Antibody design against a MoaD/ThiS family protein

Target, a MoaD/ThiS family protein from Solidesulfovibrio: MSRAVSVRLLAGLARQAASAPPDGRLDLADGETVASLAARCGVDPAAVGTVLVNGRAAGPEVRLAPGDDVVFVPPITGG

Starting antibody Fv, heavy and light chains: VH: QVQLVQSGAEVKKPGSSVKVSCKASGGSFSNSIFSWVRQAPGQGLEWMGGILPLFNILNYAQKFQGRVTITADESTSTAYMELSSLRSEDTAVYYCARLELEFEYAKKPQDDDTHIWGQGTTVTVSS VL: QSALTQPASVSASPGQSITISCTGTSSDVESLRLVSWYQQHPGKAPKLLIFDVSYRPSGVSHRFSGSKSGNTASLTISGLQAEDEADYYCSSVGANKHLVFGTGTKVTVL

Folding the sequences together gives this model.
């Protein structure tokens, strides 16, 4: 029974993510959301531009399911 | 070698539009943020917006919302910025910049030439 | 007007060290997220010197260093050289997820 999600942190977000798993897999907590996942990875949600869940934009309150693919994208600023 | 080459200088009348191109060579085009920054004569840098072609994510500065359109064409490895309803205060050098994204779970160990700027495109808006 | 304020100019003699400040004066930028520093020689495009407050891209001299304290970020240029004479800009990502550039600082090498 898989209770994990895949997590990718692009560019500068990886530098912030003190608790990010080395293999990009994290066991899903009960009621886990995009926001709670970011916190568990040590990522400041305010530093995130866009979050993609299975290739689609998702807000911070979106609930995650086992097998989801989550990508944290920094703000599209070039800087 | 990663390079950005922009289209040539333009002279425009007020009320018209300009579309500046930024051709990228080297690296992964779609996995880069392309941003646009302008600089009026004798003034500082002003961010206009950017695009991440991989996911087609756009971000426009509030000041330019409604007048700026940023696009990317993967087949030609070219990013574009179009500014409409031109005014004399839009006279500036327009730069594109490229930041190549890295997929890391740990601290980035070393940068290469992942953040580069084009040579700039002078746009003059005169009546 | 700009929410990131820099001194208009700084000058020093070759071999000296200088520090350029970048202060977030609005709620959007006072947290100074993802501070970068750029060098611009006359007639040229800007060049990235420092990103994420203190990280130096490969190929940038170790004479350039960055730091942050409170609502102020700093670029330090040690061992000042003639080619360091240029304009310098900071940038930060505001709470609205937009990039803000500082007002710019002209560095003169005496």
């Amino acid at each position: 029974m898989s209770r994990a999600v895949s997590v990718r942190l692009l560019a500068g977000l990886a530098r912030q993510a003190a608790s990010a798993p080395p293999d990009g897999r994290l066991d899903l907590a009960d009621g886990e959301t995009v926001a709670s996942l970011a916190a568990r990875c040590g990522v400041d949600p305010a530093a995130v531009g866009t979050v993609l869940v299975n290739g689609r934009a998702a807000g911070p309150e979106v609930r995650l399911a086992p097998g989801d693919d989550v990508v944290f994208v920094p703000p599209i600023t070039g800087g | 070698q990663v390079q950005l080459v922009q289209s040539g200088a333009e002279v425009k009348k007020p009320g018209s539009s300009v579309k500046v191109s930024c051709k990228a060579s080297g690296g992964s085009f779609s996995n880069s943020i392309f941003s646009w920054v302008r600089q009026a004569p004798g003034q500082g840098l002003e961010w206009m917006g950017g695009i991440l072609p991989l996911f087609n994510i756009l971000n426009y500065a509030q000041k330019f919302q409604g007048r700026v359109t940023i696009t990317a064409d993967e087949s030609t490895s070219t990013a574009y910025m179009e500014l409409s309803s031109l005014r004399s205060e839009d006279t500036a050098v327009y730069y594109c910049a490229r930041l190549e994204l890295e997929f890391e779970y740990a601290k980035k160990p070393q940068d290469d030439d992942t953040h580069i700027w084009g040579q700039g495109t002078t746009v003059t808006v005169s009546s | 007007q700009s929410a990131l304020t820099q001194p208009a100019s700084v000058s020093a003699s070759p071999g000296q060290s200088i520090t350029i400040s970048c202060t977030g004066t609005s709620s959007d930028v006072e947290s100074l997220r993802l501070v970068s520093w750029y060098q611009q020689h006359p007639g040229k495009a800007p060049k990235l010197l420092i990103f994420d407050v203190s990280y130096r891209p490969s190929g940038v001299s170790h004479r350039f260093s960055g730091s942050k304290s409170g609502n102020t970020a700093s670029l330090t240029i040690s061992g000042l050289q003639a080619e360091d004479e240029a304009d310098y800009y900071c940038s930060s990502v505001g709470a609205n997820k937009h990039l803000v550039f500082g007002t710019g600082t002209k560095v003169t090498v005496l």

The site includes the target's Pro75–Gly79 tail, a strand surface bearing Leu10, Leu52 and Val73, helical Arg15, and the loop around Pro22. Antibody residues are marked heavy or light and numbered sequentially along each chain; unmarked residues are the target's. All structures and binding effects here come from calculation, not experiment.

Problem: How does heavy Y105Q/H115T with light D52E/L99H compare with the start?

Solution: Predicted affinity is about unchanged, and the start remains the running best. Heavy Gln105 loses the tyrosine's hydrogen bond to Val7 and its loop packing. Light His99 takes over hydrogen bonding to Gly78 from heavy His115, and light Glu52 preserves the Arg15 salt bridge. Gains and losses may cancel.

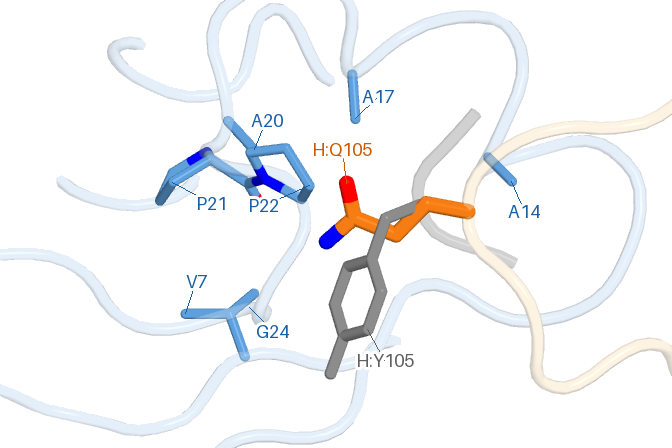
Heavy Y105Q, old side chain gray and new orange, with target residues including Val7 and Pro22 in blue. Here and below, any dashes link polar atoms that lie close in one sampled model; the discussion ignores those that don't recur across predictions.

Problem: What follows from heavy K107Y/D113E with light R33Y/H98Q?

Solution: This variant is expected to enhance affinity and becomes the running best. In CDR-H3, heavy Lys107 only grazes Ala14 and Arg15, whereas tyrosine rests against Pro22, plausibly because aromatic rings pair well with proline. Light Tyr33 keeps the Ala46 contact, and the other two positions contribute little direct contact. No substitution can be credited alone.

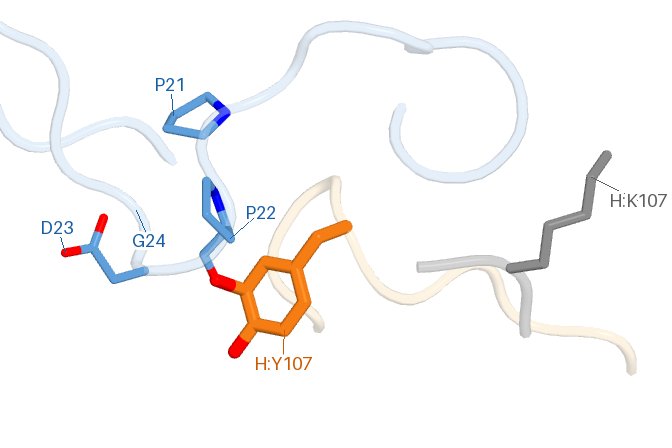
Heavy K107Y beside target Pro21 through Gly24, with the old binder superposed on the new pose.

Problem: What does heavy G50L with light D52E do?

Solution: The calculation strongly disfavors it and finds no reliable binding arrangement. Heavy Gly50, in CDR-H2, lies just within reach of Ile76, where leucine may not fit. Light D52E appeared earlier in a neutral combination, so suspicion falls mainly on replacing the glycine.

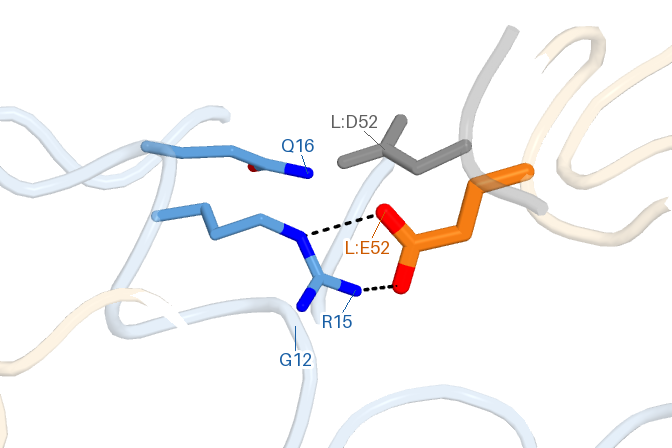
Light D52E with target Gly12, Arg15 and Gln16.

Problem: How does heavy E104Y/Y107K/E113D with light Y33R fare?

Solution: It is predicted to bind more weakly. Heavy Tyr104 gains a backbone hydrogen bond with Leu9 and heavy Asp113 a salt bridge with Arg15, but heavy position 107 lets go of Pro22. Undoing three accepted substitutions may cost more than the new contacts return.

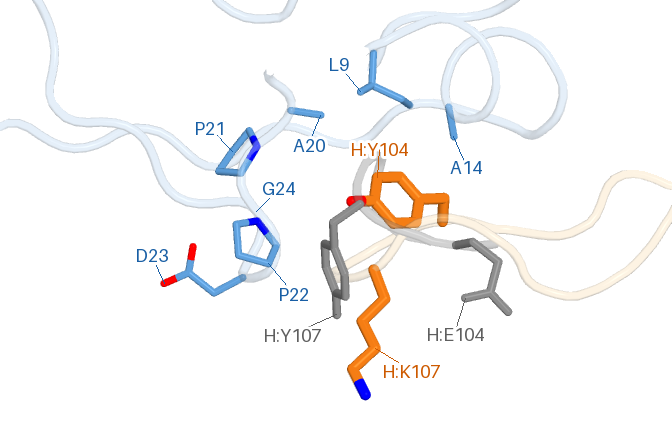
Heavy E104Y/Y107K with target Leu9, Ala14 and Ala20 through Gly24.

Problem: What is the effect of heavy L58I/Y107A/H115E with light L99P?

Solution: The set is expected to reduce affinity. Heavy Ala107 no longer reaches Pro22, and heavy Glu115 loses the histidine's hydrogen bond to Gly78. Light Pro99 still meets Thr77, but heavy Trp47 and heavy Leu52 release the tail. Either the loop or the tail could account for the decline.

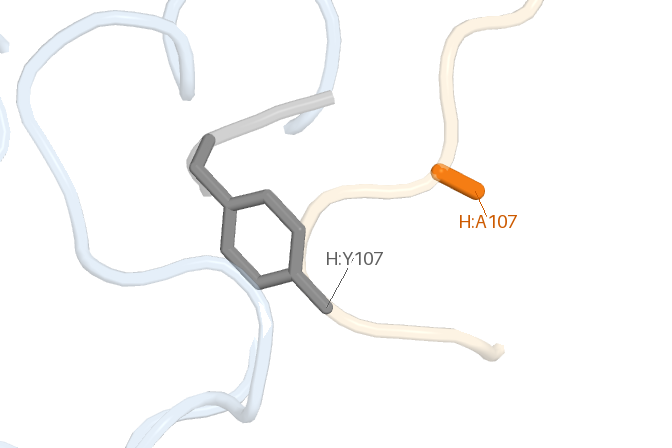
Heavy Y107A, with the old binder superposed on the new pose.

Problem: What happens with heavy G50D/L99E/K108H/P109S?

Solution: Much weaker binding is predicted, with no dependable model of the complex. In the running best, heavy Gly50 borders Ile76, heavy Leu99 lies against Gly78, and heavy Pro109 meets Arg15. Burying two carboxylates beside the tail could be costly, particularly near its own negative terminus.

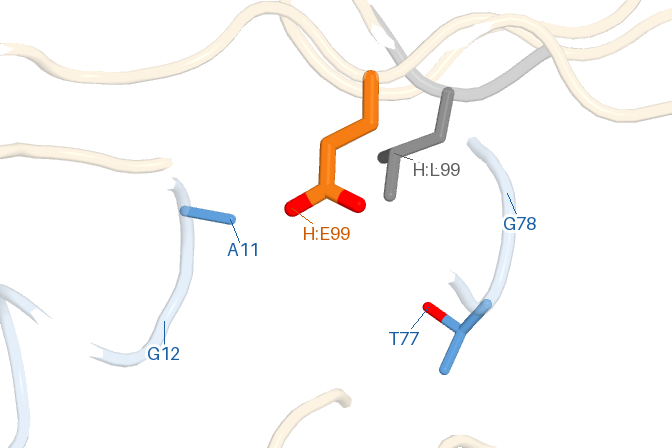
Heavy L99E with target Ala11, Gly12, Thr77 and Gly78.

Problem: Does heavy S35N with light L99A help or hurt?

Solution: The pair is disfavored by the calculation. Heavy Asn35, in CDR-H1, turns a glancing contact into packing and a hydrogen bond to the Thr77 backbone, and light Ala99 still touches Thr77. However, heavy Trp47 loses its bond to that backbone and heavy Leu99 leaves Gly78. The rearranged pocket may hold the tail less well.

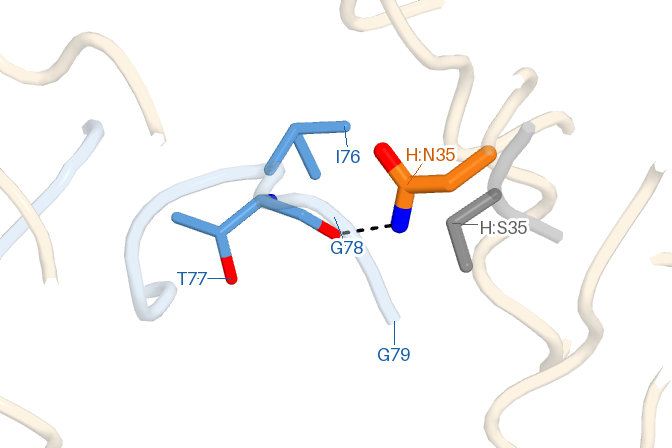
Heavy S35N beside target Ile76 through Gly79.

Problem: What comes of heavy I57L/F103M?

Solution: The variant is predicted to bind more tightly and becomes the running best. Heavy Leu57, in CDR-H2, covers Thr50, Val73 and Ile76 just as isoleucine does, and heavy Met103 inherits the Leu10 contact. These unchanged partners do not explain the gain, though a better hydrophobic fit is possible.

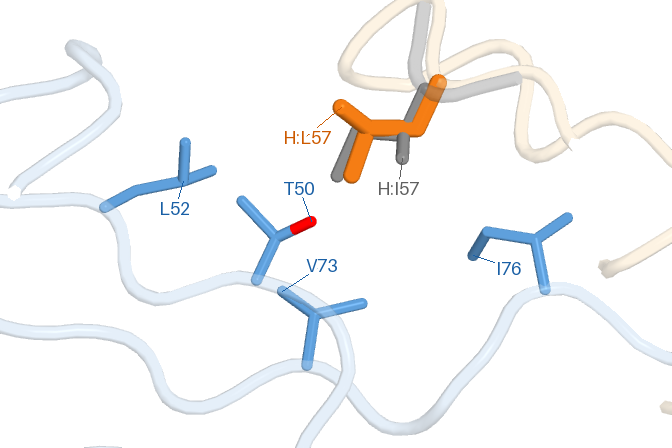
Heavy I57L with target Thr50, Leu52, Val73 and Ile76.

Problem: How does heavy L52H with light F51I compare?

Solution: It is expected to reduce affinity sharply. Heavy His52 still meets Ile76, but sets a polar ring against a hydrocarbon side chain. In the framework, light Ile51 only brushes Arg15, where phenylalanine offers an aromatic face suited to arginine. Heavy Met103 also loses Leu10. Either substitution could be responsible.

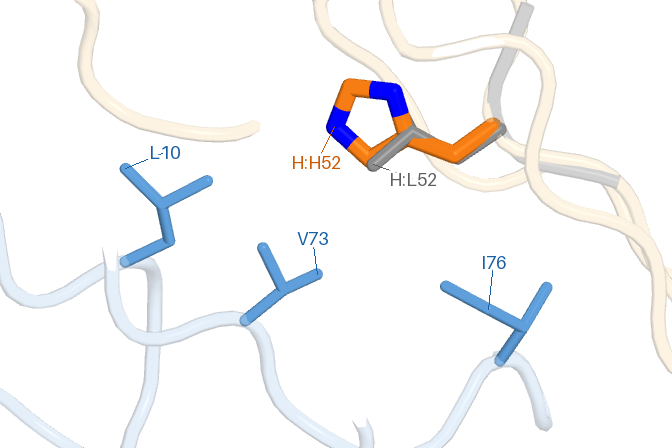
Heavy L52H with target Leu10, Val73 and Ile76.

Problem: What does heavy L52V/N59W/L101I/Y107M do?

Solution: This variant is predicted to bind far more weakly. The shorter heavy Val52 loses Ile76, and heavy Trp59 lacks the asparagine's hydrogen bond to that residue's backbone. Heavy Trp47 also parts from Thr77. Heavy Ile101 keeps Leu10 but not Ala11, while heavy Met107 retains much of the tyrosine's packing, so a loosened tail seems the likelier cause.

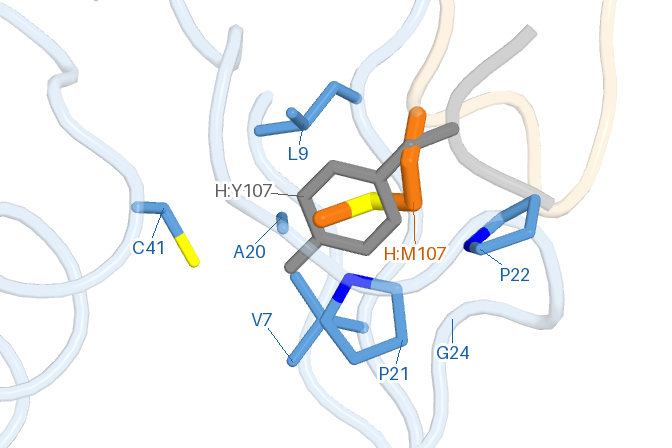
Heavy Y107M with target residues including Leu9, Ala20, Pro21 and Gly24.

Problem: What follows from heavy F55S/L57N/L101P with light Y55L?

Solution: It is heavily disfavored by the calculation, and its placement on the target is uncertain. Heavy Phe55 and heavy Leu57 together cover Leu52, Val71 and Val73, a nonpolar patch that serine and asparagine would probably suit poorly. The other substitutions may disturb contacts with Leu10 and Arg15.

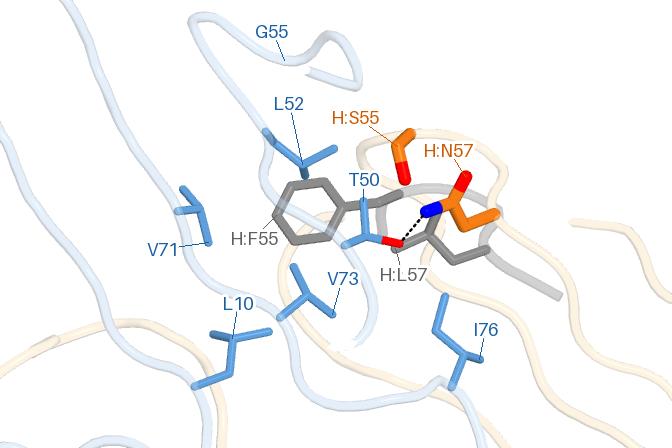
Heavy F55S/L57N with target residues including Leu52, Val71, Val73 and Ile76.

Problem: How does heavy E102D/E104G/A106G/Q110D, all in CDR-H3, fare?

Solution: Favored by the calculation, it becomes the running best. The substituted residues make at most faint contact before or after, but their neighbors gain. Heavy Met103 and heavy Tyr105 form hydrogen bonds to Arg8, and heavy Tyr107 reaches Ala18. The glycines may permit a better loop shape, although their effect cannot be separated from that of the aspartates.

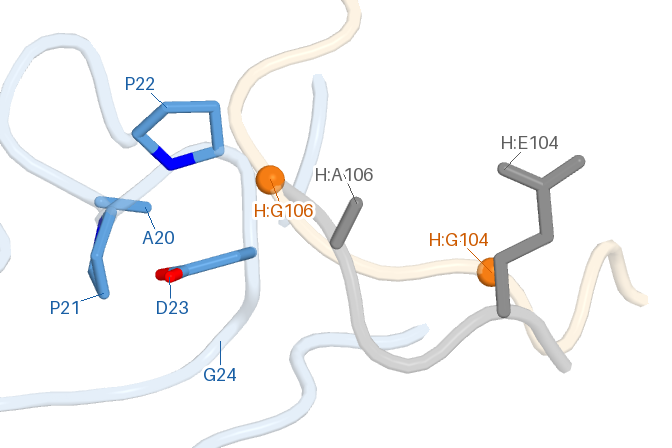
Heavy E104G/A106G with target Ala20 through Gly24.

Problem: What happens with heavy G50I/M103W/E113D and light Y33I?

Solution: Predicted affinity falls steeply, and no trustworthy complex emerges. Heavy Ile50 may crowd Ile76. Bulky heavy Trp103 could also upset the methionine's fit at Leu10, and shortening heavy Glu113 could alter its present salt bridge with Arg15.

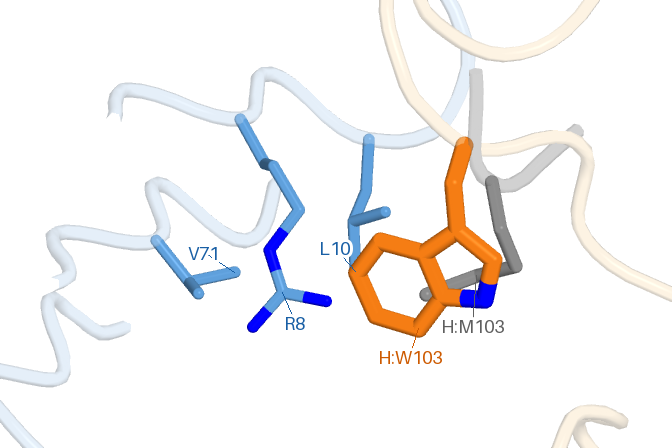
Heavy M103W with target Arg8, Leu10 and Val71.

Problem: What is the effect of heavy L52P/E113K with light L34D/L99F?

Solution: These substitutions are expected to reduce affinity greatly, leaving the new contacts unresolved. Heavy Lys113 replaces an acidic partner of Arg15 with a like charge. Proline and phenylalanine replace leucines that lie against Ile76 and Thr77, and may distort the tail's pocket.

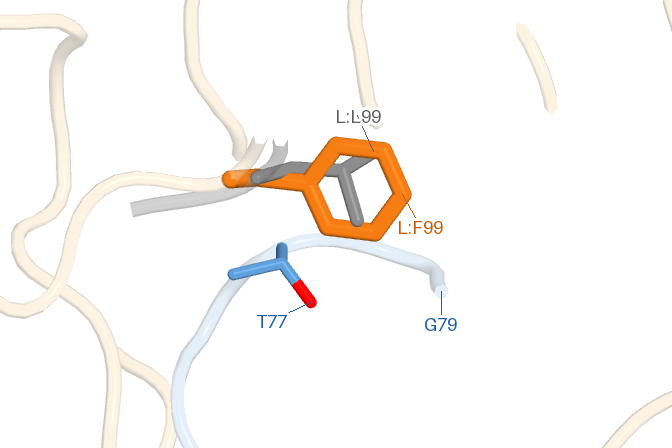
Light L99F near target Thr77 and Gly79, with the variant superposed on the earlier design's pose.

Problem: Does heavy G106S/K108F help or hurt?

Solution: Weaker binding is predicted. Heavy Phe108 loses the lysine's packing and backbone hydrogen bond with Ala14, while heavy Ser106 only skims that residue. The hydrogen bonds from heavy Met103 and heavy Tyr105 to Arg8 also disappear, suggesting a wider shift of CDR-H3.

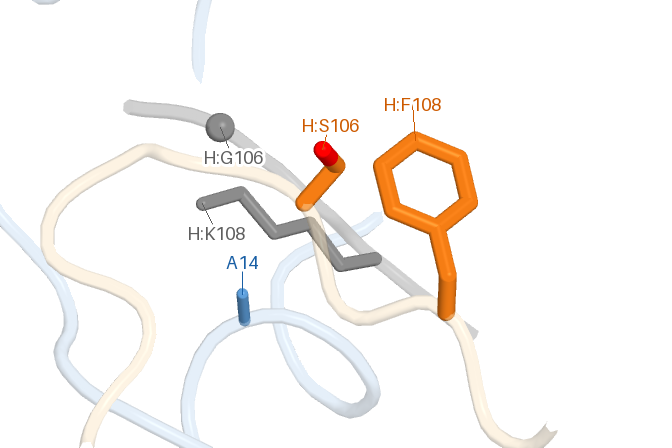
Heavy G106S/K108F near target Ala14, with the old binder superposed on the new pose.

The overall best carries heavy I57L/E102D/F103M/E104G/A106G/K107Y/Q110D/D113E and light R33Y/H98Q. It is predicted to bind far more tightly than the start, with a confidently modelled interface.

Its sequence: VH: QVQLVQSGAEVKKPGSSVKVSCKASGGSFSNSIFSWVRQAPGQGLEWMGGILPLFNLLNYAQKFQGRVTITADESTSTAYMELSSLRSEDTAVYYCARLELDMGYGYKPDDDETHIWGQGTTVTVSS VL: QSALTQPASVSASPGQSITISCTGTSSDVESLYLVSWYQQHPGKAPKLLIFDVSYRPSGVSHRFSGSKSGNTASLTISGLQAEDEADYYCSSVGANKQLVFGTGTKVTVL

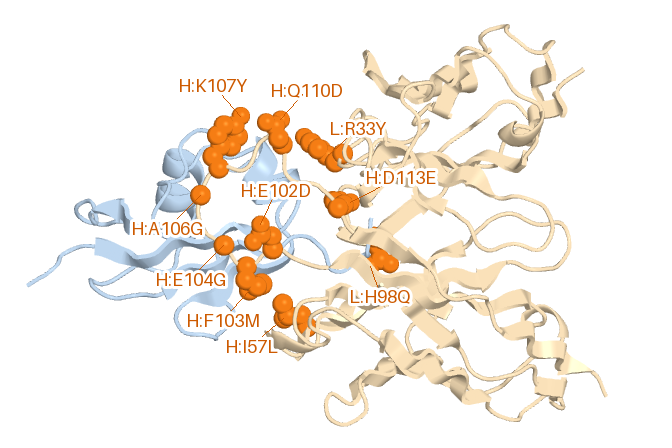
The final complex, target pale blue and binder pale orange, with side chains that differ from the start as orange spheres.

The predictions favor a close, largely nonpolar pocket for the target's tail, lined by heavy Ile33, heavy Leu52, heavy Leu99, light Val93 and light Leu99. Heavy Trp47, heavy Asn59 and heavy His115 supply hydrogen bonds to the tail's backbone, and light Lys97 does so for Ala46 and Val48. On the strands, the favored side chains are hydrophobic: heavy Phe55, heavy Leu57 and heavy Met103. Around Arg15 they are aromatic or acidic: light Phe51, light Tyr55, light Asp52 and heavy Glu113.

In heavy CDR-H3, the calculation prefers a combination of glycines at 104 and 106, tyrosines at 105 and 107, and lysine at 108. It disfavors every variant that enlarges heavy Gly50, replaces heavy Leu52, makes heavy positions 55 and 57 polar, or reverses the charge at heavy 113. Each of those changes comes with other substitutions, so they are risks to avoid rather than isolated causes.